# Side-chain replacements in a minibinder against rhamnulose-1-phosphate aldolase

An arginine on a helix, with a glutamate nearby and a proline-containing loop alongside, was the most distinctive residue of this site on Siccibacter rhamnulose-1-phosphate aldolase. All structures and binding changes described here were computed, and none was measured.

Target sequence: MLNILDAWFVQGMIKATSDAWLKGWDERNGGNLTLRLDDADIAPFHADFHTQPRYIALSQPMPLLANTPFIVTGSGKFFRNVQLDPTANLGIVKVDSDGAGYHILWGLTHDAVPTSELPAHFLSHAERIRATQGNDRVIMHCHATNLIALTYVLENDSNLITRKLWEGSTECLVVFPDGVGILPWMVPGTDEIGRATADAMQKHALVLWPFHGVFGSGPTLDETFGLIDTAEKSAEVLVKVYAMGGMKQTITRQELIALGQRFGVSPMQSALNLYD

Starting binder, 94 residues: GEEEFKKFLLKFLLLLVRLLKKYIKKMDKEQKKVMYRLQRSVWRIIQKPEFSKEDKKKLGEQIKEYLKVLGDLKEMIEEVKKSEAYKKVMEYLQ

In silico complex, binder last:
Amino acid sequence: MLNILDAWFVQGMIKATSDAWLKGWDERNGGNLTLRLDDADIAPFHADFHTQPRYIALSQPMPLLANTPFIVTGSGKFFRNVQLDPTANLGIVKVDSDGAGYHILWGLTHDAVPTSELPAHFLSHAERIRATQGNDRVIMHCHATNLIALTYVLENDSNLITRKLWEGSTECLVVFPDGVGILPWMVPGTDEIGRATADAMQKHALVLWPFHGVFGSGPTLDETFGLIDTAEKSAEVLVKVYAMGGMKQTITRQELIALGQRFGVSPMQSALNLYD
Amino acid sequence: GEEEFKKFLLKFLLLLVRLLKKYIKKMDKEQKKVMYRLQRSVWRIIQKPEFSKEDKKKLGEQIKEYLKVLGDLKEMIEEVKKSEAYKKVMEYLQ
């Protein structure tokens, strides 16, 4: 009998949430994380599922996610506590056959429910699935400190923020060539910000919520964590550079082109051509 | 009316989602892309509170065009064309 706590997706969620907290991105119950699974991933663990799964209706149907299982973080739960009690802090949910709601198949014990941002995660999952032809499986939200800091000092403009992050560290162009989206400031936990985030996710795997945090998308927990980590590293460098009086030099447009050619990526043209 | 049409559009969308999962390993890159685009086009119409005659005409043309690209997947195309959802949607779009 396989133990669900040893499943790769549970261990993956434990590691990602623990590492994000250690990075300082997820103070208290800040942040939320969802991973899209296949039925084959969860089938070996059926004996661990609830005999009477709770059902939660969605205010807006998600037919594009019909019959799709996810592992998700719980509402009000601390990332730092997931490793201590994964069964209480994580849940496996499966969207109904018509997309009208979902059942909690495992976890979220003691009447816990999925993150209050689950509808926003679902909207973003649907857009990233289309944009990546099914490759993206993870949506991660966290409060990456230096990315947030930049939203106070750079104009709220996707082209500018993308270009500055590419300039802050050589890795960035290769890791996020499609750039970074940024929203106007919006009240969190609303349908409006969820839809706006998902709209930006059509073009970008990274979307900033100014004064608040970041959403990232990727095909695996490791790739999604690494995406945010890379952007956050560049933001940290930029914060230090600005405190030191600003840049005297950085990677040029021609050098970004050469880098993109070397690694076979196609940079977001509007950010590449920002100064033209 | 339009409420009944949207009900069959939703059934059609759910069929497309299921068939994508069933046949994805047999699809090439262009066929996957077309299938996701069709799903998105149908979903966008369902989400509109009201949609124009131009929206309906465009959707009908897209369905026909995309099913032609998927034509090599004969079993999947047969499942689509035999479904009540497809028949009702296409009837309404005439």

That arginine was the target's Arg130. In the starting model, the binder's first helix laid Leu10, Leu13, Leu14 and Val17 over the target's Pro63 and Leu64, while its Lys21 hydrogen-bonded to the residues just beyond. The second helix put Trp43 on the same loop, and Tyr36 and Arg40 against Arg130. Each candidate carried one replacement and was compared with the template, meaning the best design up to that point.

## Asparagine in place of Leu14

What asparagine in place of Leu14 produced was far weaker predicted binding. The leucine, on the first helix, had rested against the target's Pro63 and Asp98. The candidate could not be placed on the target with confidence, so its contacts were unknown, but a polar amide was presumably a poor substitute for a hydrophobic side chain against the proline ring. Leu14 stayed.

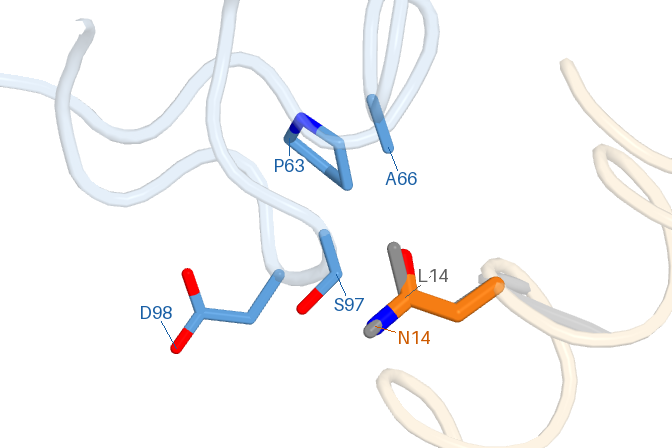
Asparagine (orange) in place of Leu14 (gray), overlaid on the template's pose, with target residues Pro63, Ala66, Ser97 and Asp98 in blue. Throughout, dashed lines are the polar contacts of just the one model drawn; the description keeps to bonds found in a majority of the models.

## Methionine in place of Arg40

Methionine in place of Arg40 seemed to help predicted binding greatly. The arginine had pressed against the target's Arg130, putting two positive charges close together. Methionine kept that packing without the charge, and the binder's Arg44 gained a salt bridge to the target's Glu127 and a hydrogen bond to its Gln202. Both the relief of repulsion and these new links probably contributed. This candidate became the template.

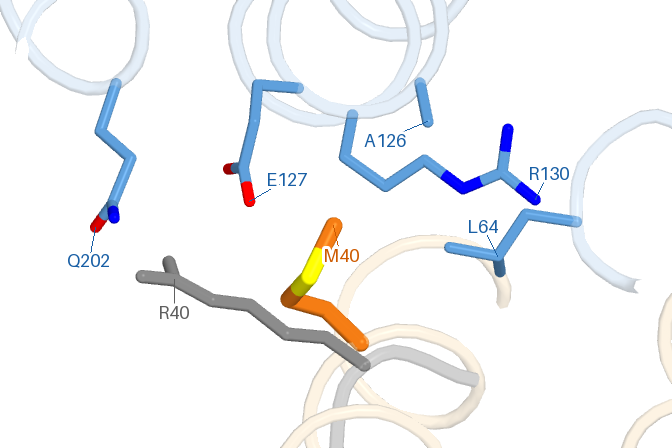
Methionine in place of Arg40, with the target's Leu64, Ala126, Glu127, Arg130 and Gln202.

## Aspartate in place of Arg37

With aspartate in place of Arg37, the target was predicted to find the binder a far tighter partner. The arginine, on the second helix, had made no lasting contact, whereas aspartate formed a salt bridge with the target's Arg130. Supplying an opposite charge apparently outweighed the loss of packing between the binder's Leu13 and the target's Leu64. Asp37 joined Met40 in the template.

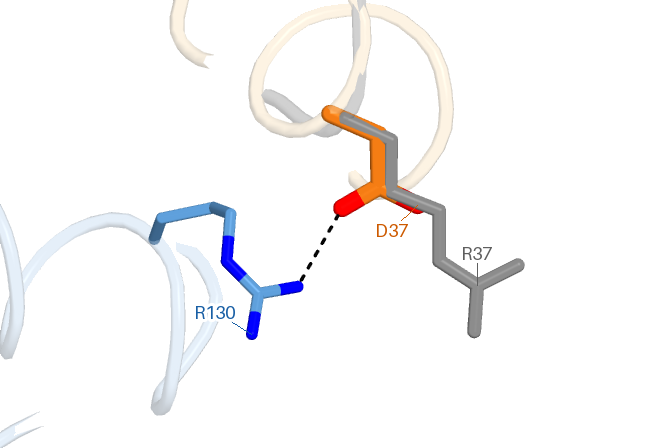
Aspartate in place of Arg37, beside the target's Arg130.

## Arginine in place of Met40

The short version for arginine in place of Met40: likely worse binding, by the prediction. In this template, methionine touched the target's Leu64, Glu127 and Arg130. Arginine made a salt bridge to Glu127 and a hydrogen bond to the target's Gln202, but the binder's Arg44 lost those same links. The unfavorable approach to Arg130 also passed from Arg44 to Arg40.

The polar contacts thus seemed merely to change hands while the packing on Leu64 disappeared. A new contact between the binder's Lys29 and the target's Gln133 did not make up the difference, and Met40 was kept.

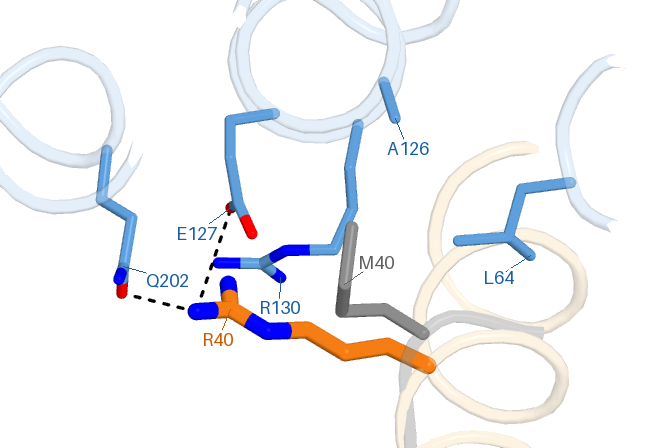
Arginine in place of Met40, among the target's Leu64, Ala126, Glu127, Arg130 and Gln202.

## Glutamate in place of Gln47

Here glutamate in place of Gln47 kept predicted binding roughly steady. The glutamine, on the second helix, had only grazed the target's Arg195. Glutamate made a salt bridge with it, while the binder's Arg44 lost its hydrogen bond to the target's Gln202. The two effects may have canceled, or the new charge pair may have been worth little in competition with water. The template was unchanged.

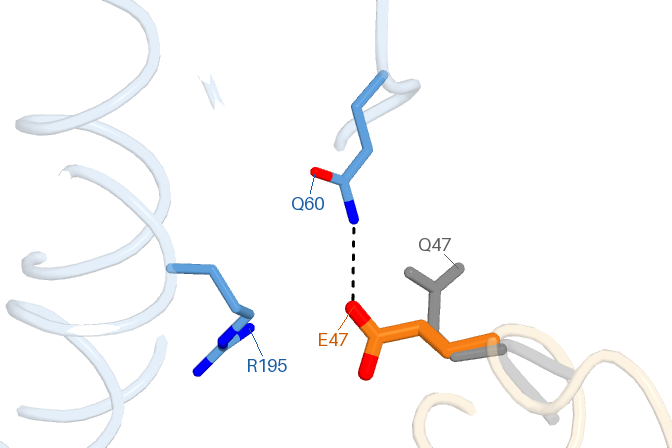
Glutamate in place of Gln47, with the target's Gln60 and Arg195.

## Lysine in place of Arg44

The candidate with lysine in place of Arg44, assessed against the target, showed essentially no change in computed affinity. Lysine preserved this second-helix position's salt bridge to the target's Glu127. It gave up the hydrogen bond to Gln202 but also avoided the nearby positive charge of Arg130, and the binder's Trp43 picked up the target's Pro61. That looked like an even trade, and Arg44 remained.

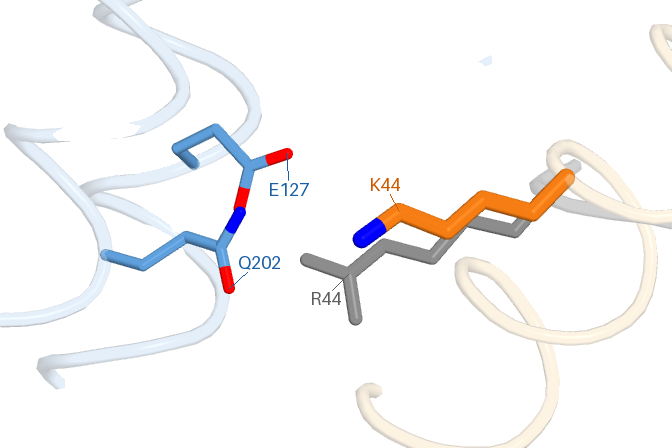
Lysine in place of Arg44, with the target's Glu127 and Gln202.

## Methionine in place of Trp43

Methionine in place of Trp43 produced much weaker modelled binding. Like tryptophan, methionine lay against the target's Pro63 and Leu64, and it also reached Met62 next to them. Elsewhere, the binder's Met40 gained contact with the target's Ala126, while Lys21 lost its hydrogen bond to the backbone of the target's Asn67.

The contacts alone did not account for so large a drop. A broad, rigid ring may have seated the binder on this loop better than a flexible chain could. Trp43 was retained.

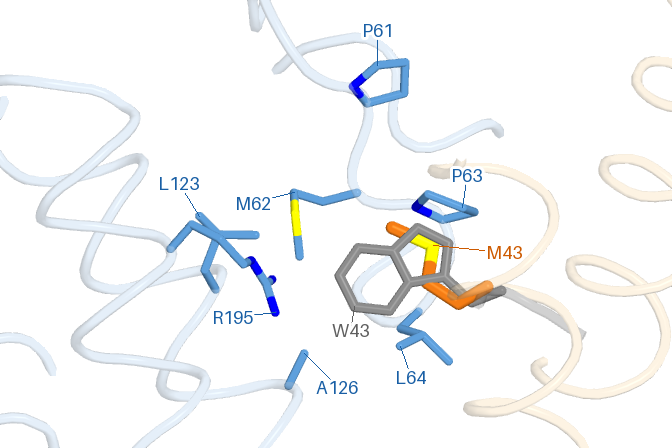
Methionine in place of Trp43, with target residues including Pro61, Met62, Pro63, Leu64 and Ala126.

## Tyrosine in place of Lys33

Tyrosine in place of Lys33 seemed to hurt predicted binding. Both side chains leaned on the target's Gln133 from the second helix, so the contacts offered no explanation. Lysine's charge or flexibility may have suited the spot better, and it stayed in the template.

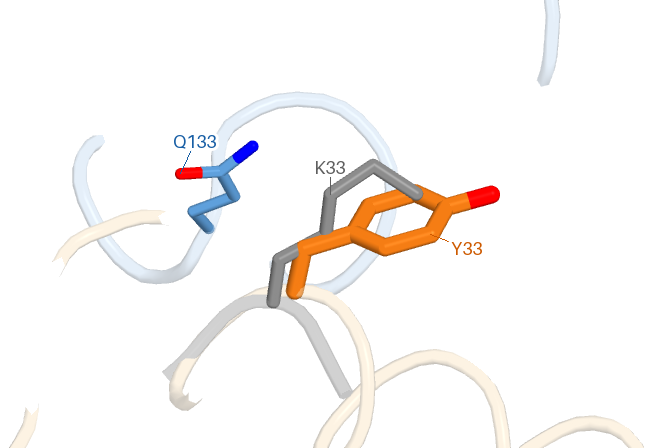
Tyrosine in place of Lys33, next to the target's Gln133.

## Alanine in place of Gln47

With alanine in place of Gln47, the binder was expected to be a looser partner. Glutamine's glancing touch on the target's Arg195 vanished, and alanine found nothing to replace it. Since glutamate had been tolerated, a longer polar side chain seemed to do more here than that faint contact suggested. Gln47 was kept.

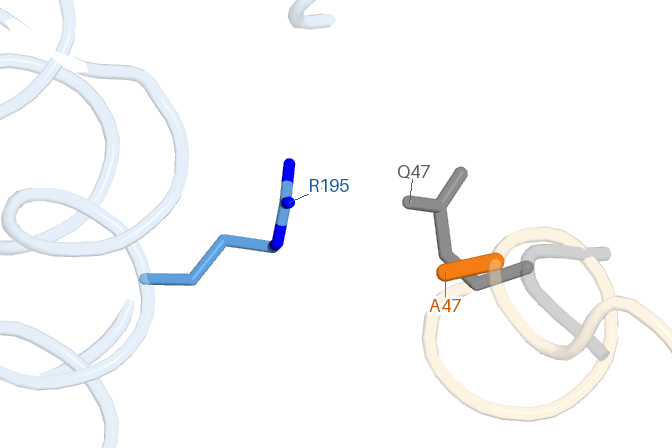
Alanine in place of Gln47, with the target's Arg195.

## Glutamate in place of Tyr36

The short version for glutamate in place of Tyr36: far worse predicted binding. The tyrosine had spread across the target's Ile129, Arg130, Gln133 and Gly134, where a helix ran into a loop. Glutamate only brushed Arg130. Among other shifts, the binder's Lys21 and Arg44 lost their hydrogen bonds to the target's Asn67 and Gln202, respectively, and its Lys33 came near the like charge of Arg130.

An acid near Arg130 was therefore not automatically useful, probably because this one cost a broad packing surface and formed no salt bridge. Tyr36 stayed.

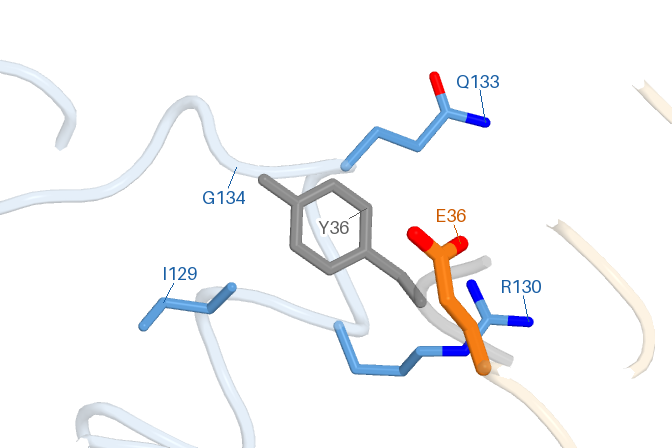
Glutamate in place of Tyr36, with the target's Ile129, Arg130, Gln133 and Gly134.

## Glutamine in place of Tyr36

Here glutamine in place of Tyr36 lowered computed binding sharply. It held none of tyrosine's contacts. The binder's Leu10 and Leu13 gained some packing on the target loop, but Lys21 again lost its bond to the target's Asn67, and Met40 came away from the target's Glu127. With a neutral side chain faring badly too, the missing ring was a likelier cause than charge. The template kept its tyrosine.

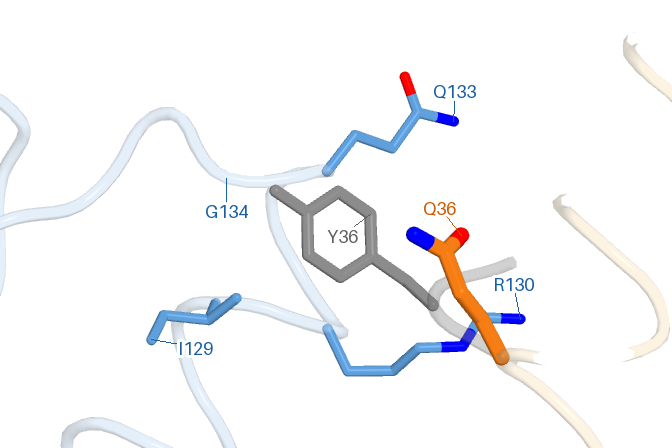
Glutamine in place of Tyr36, with the target's Ile129, Arg130, Gln133 and Gly134.

## Arginine in place of Lys29

The candidate with arginine in place of Lys29 came out with about the same predicted affinity. Either residue only skimmed the target's Gln133 from the second helix, so exchanging one long, positive side chain for another presumably altered little. It was not carried forward.

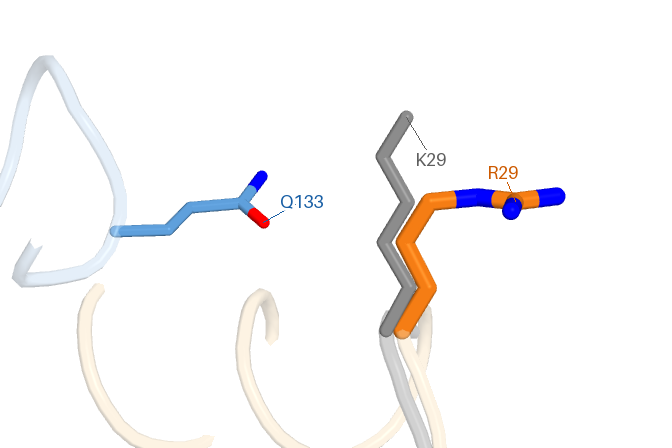
Arginine in place of Lys29, near the target's Gln133.

## Tyrosine in place of Trp43

What tyrosine in place of Trp43 produced was nearly unaltered binding in the model. Tyrosine covered the target's Pro63 and Leu64 as tryptophan had, and added a hydrogen bond to its Gln60 with no clear net benefit. Set beside the methionine result, this suggested that an aromatic ring was the important feature. Trp43 remained in the template.

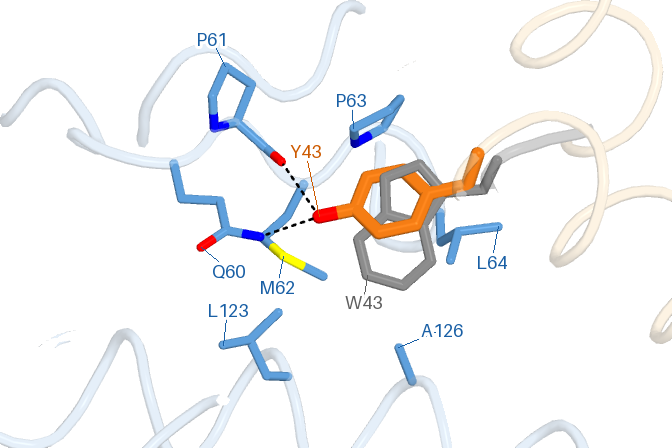
Tyrosine in place of Trp43, with target residues including Gln60, Pro61, Met62, Pro63 and Leu64.

## Asparagine in place of Lys33

Asparagine in place of Lys33 appeared to hurt computed binding. It kept the packing on the target's Gln133 and added a hydrogen bond to it, and the binder's Arg44 no longer crowded the target's Arg130. These favorable-looking changes left the result unexplained. As with tyrosine, losing a long, charged chain may have mattered. Lys33 was retained.

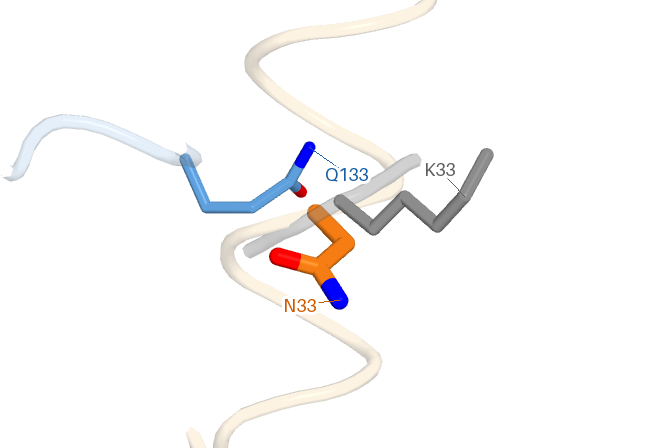
Asparagine in place of Lys33, beside the target's Gln133.

## Glutamine in place of Met40

Given glutamine in place of Met40, the target was predicted to find the binder a looser partner. Glutamine still lay against the target's Arg130 and hydrogen-bonded to the backbone of its Ala126, but lacked methionine's packing on Leu64 and Glu127. Together with the arginine result, this implied that nonpolar contact counted here, beyond simply avoiding a positive charge. Met40 stayed.

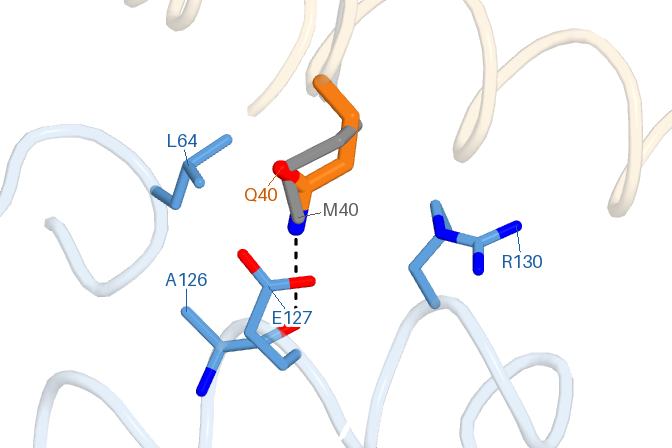
Glutamine in place of Met40, with the target's Leu64, Ala126, Glu127 and Arg130.

## Leucine in place of Arg44

In short, leucine in place of Arg44 meant worse expected binding. Leucine made no stable contact, so the links to the target's Glu127 and Gln202 disappeared, as did the packing of the binder's Met40 on Glu127. Removing a positive charge near the target's Arg130 did not compensate. Because lysine had kept the salt bridge and held level, that bridge was probably this position's main contribution. Arg44 was kept.

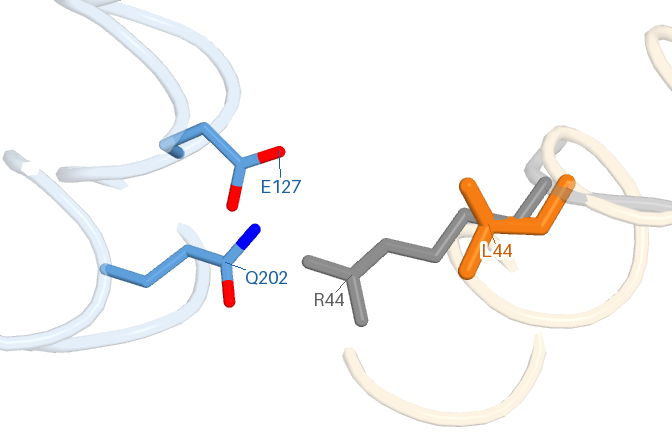
Leucine in place of Arg44, with the target's Glu127 and Gln202.

## Alanine in place of Leu20

Here alanine in place of Leu20 raised predicted binding. Neither residue at this first-helix position had a persistent contact with the target. However, the binder's Leu13 regained its packing on the target's Leu64, and its Lys32 settled against the target's Gln133. The effect was presumably indirect, perhaps because a smaller side chain let the helices adjust their fit. This candidate became the template.

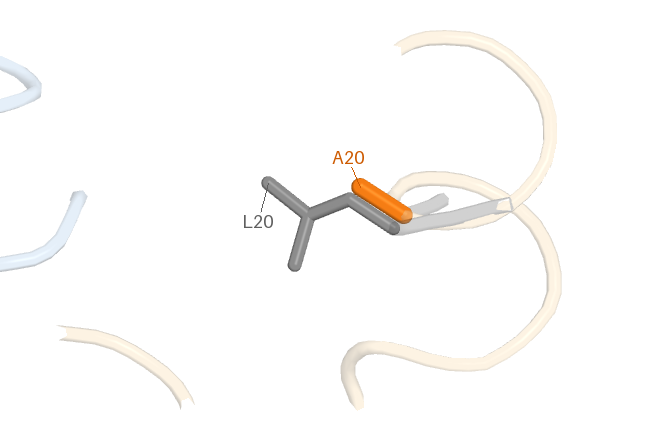
Alanine in place of Leu20, with no target residue near enough to be drawn.

## The final design

The best design overall combined alanine in place of Leu20, aspartate in place of Arg37 and methionine in place of Arg40. It was predicted to bind far better than the starting binder, and its interface was modelled with confidence.

Final sequence: GEEEFKKFLLKFLLLLVRLAKKYIKKMDKEQKKVMYDLQMSVWRIIQKPEFSKEDKKKLGEQIKEYLKVLGDLKEMIEEVKKSEAYKKVMEYLQ

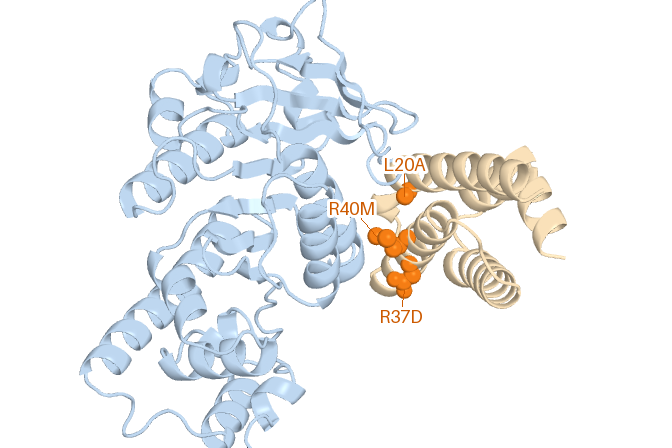
The final complex, with the target in pale blue, the binder in pale orange and the side chains that differ from the start as orange spheres.

## What this target wanted from a binder

On the target's Pro63 and Leu64, the predictions favored hydrophobic cover: Leu14 on the first helix and an aromatic ring, tryptophan or tyrosine, at binder position 43. The binder's Leu10, Leu13 and Val17 completed that cover, and Lys21 bonded to the backbone of the target's Asn67, though none of these was varied. Another ring, Tyr36, carried the contact with the target's Ile129, Arg130, Gln133 and Gly134.

Around the target's Arg130, the favored arrangement was aspartate at binder position 37 to pair with it, nonpolar methionine at 40 to lie against it, and arginine or lysine at 44 to reach the neighboring Glu127. The predictions also preferred lysine at 33, glutamine or glutamate at 47, and alanine over leucine at 20, for less evident reasons.

They argued against arginine at 37 or 40, asparagine at 14, giving up the ring at 36 or 43, and removing the charge at 44. An added hydrogen bond or salt bridge did not by itself promise better predicted binding, particularly when it cost nonpolar packing or took a partner from a neighboring residue.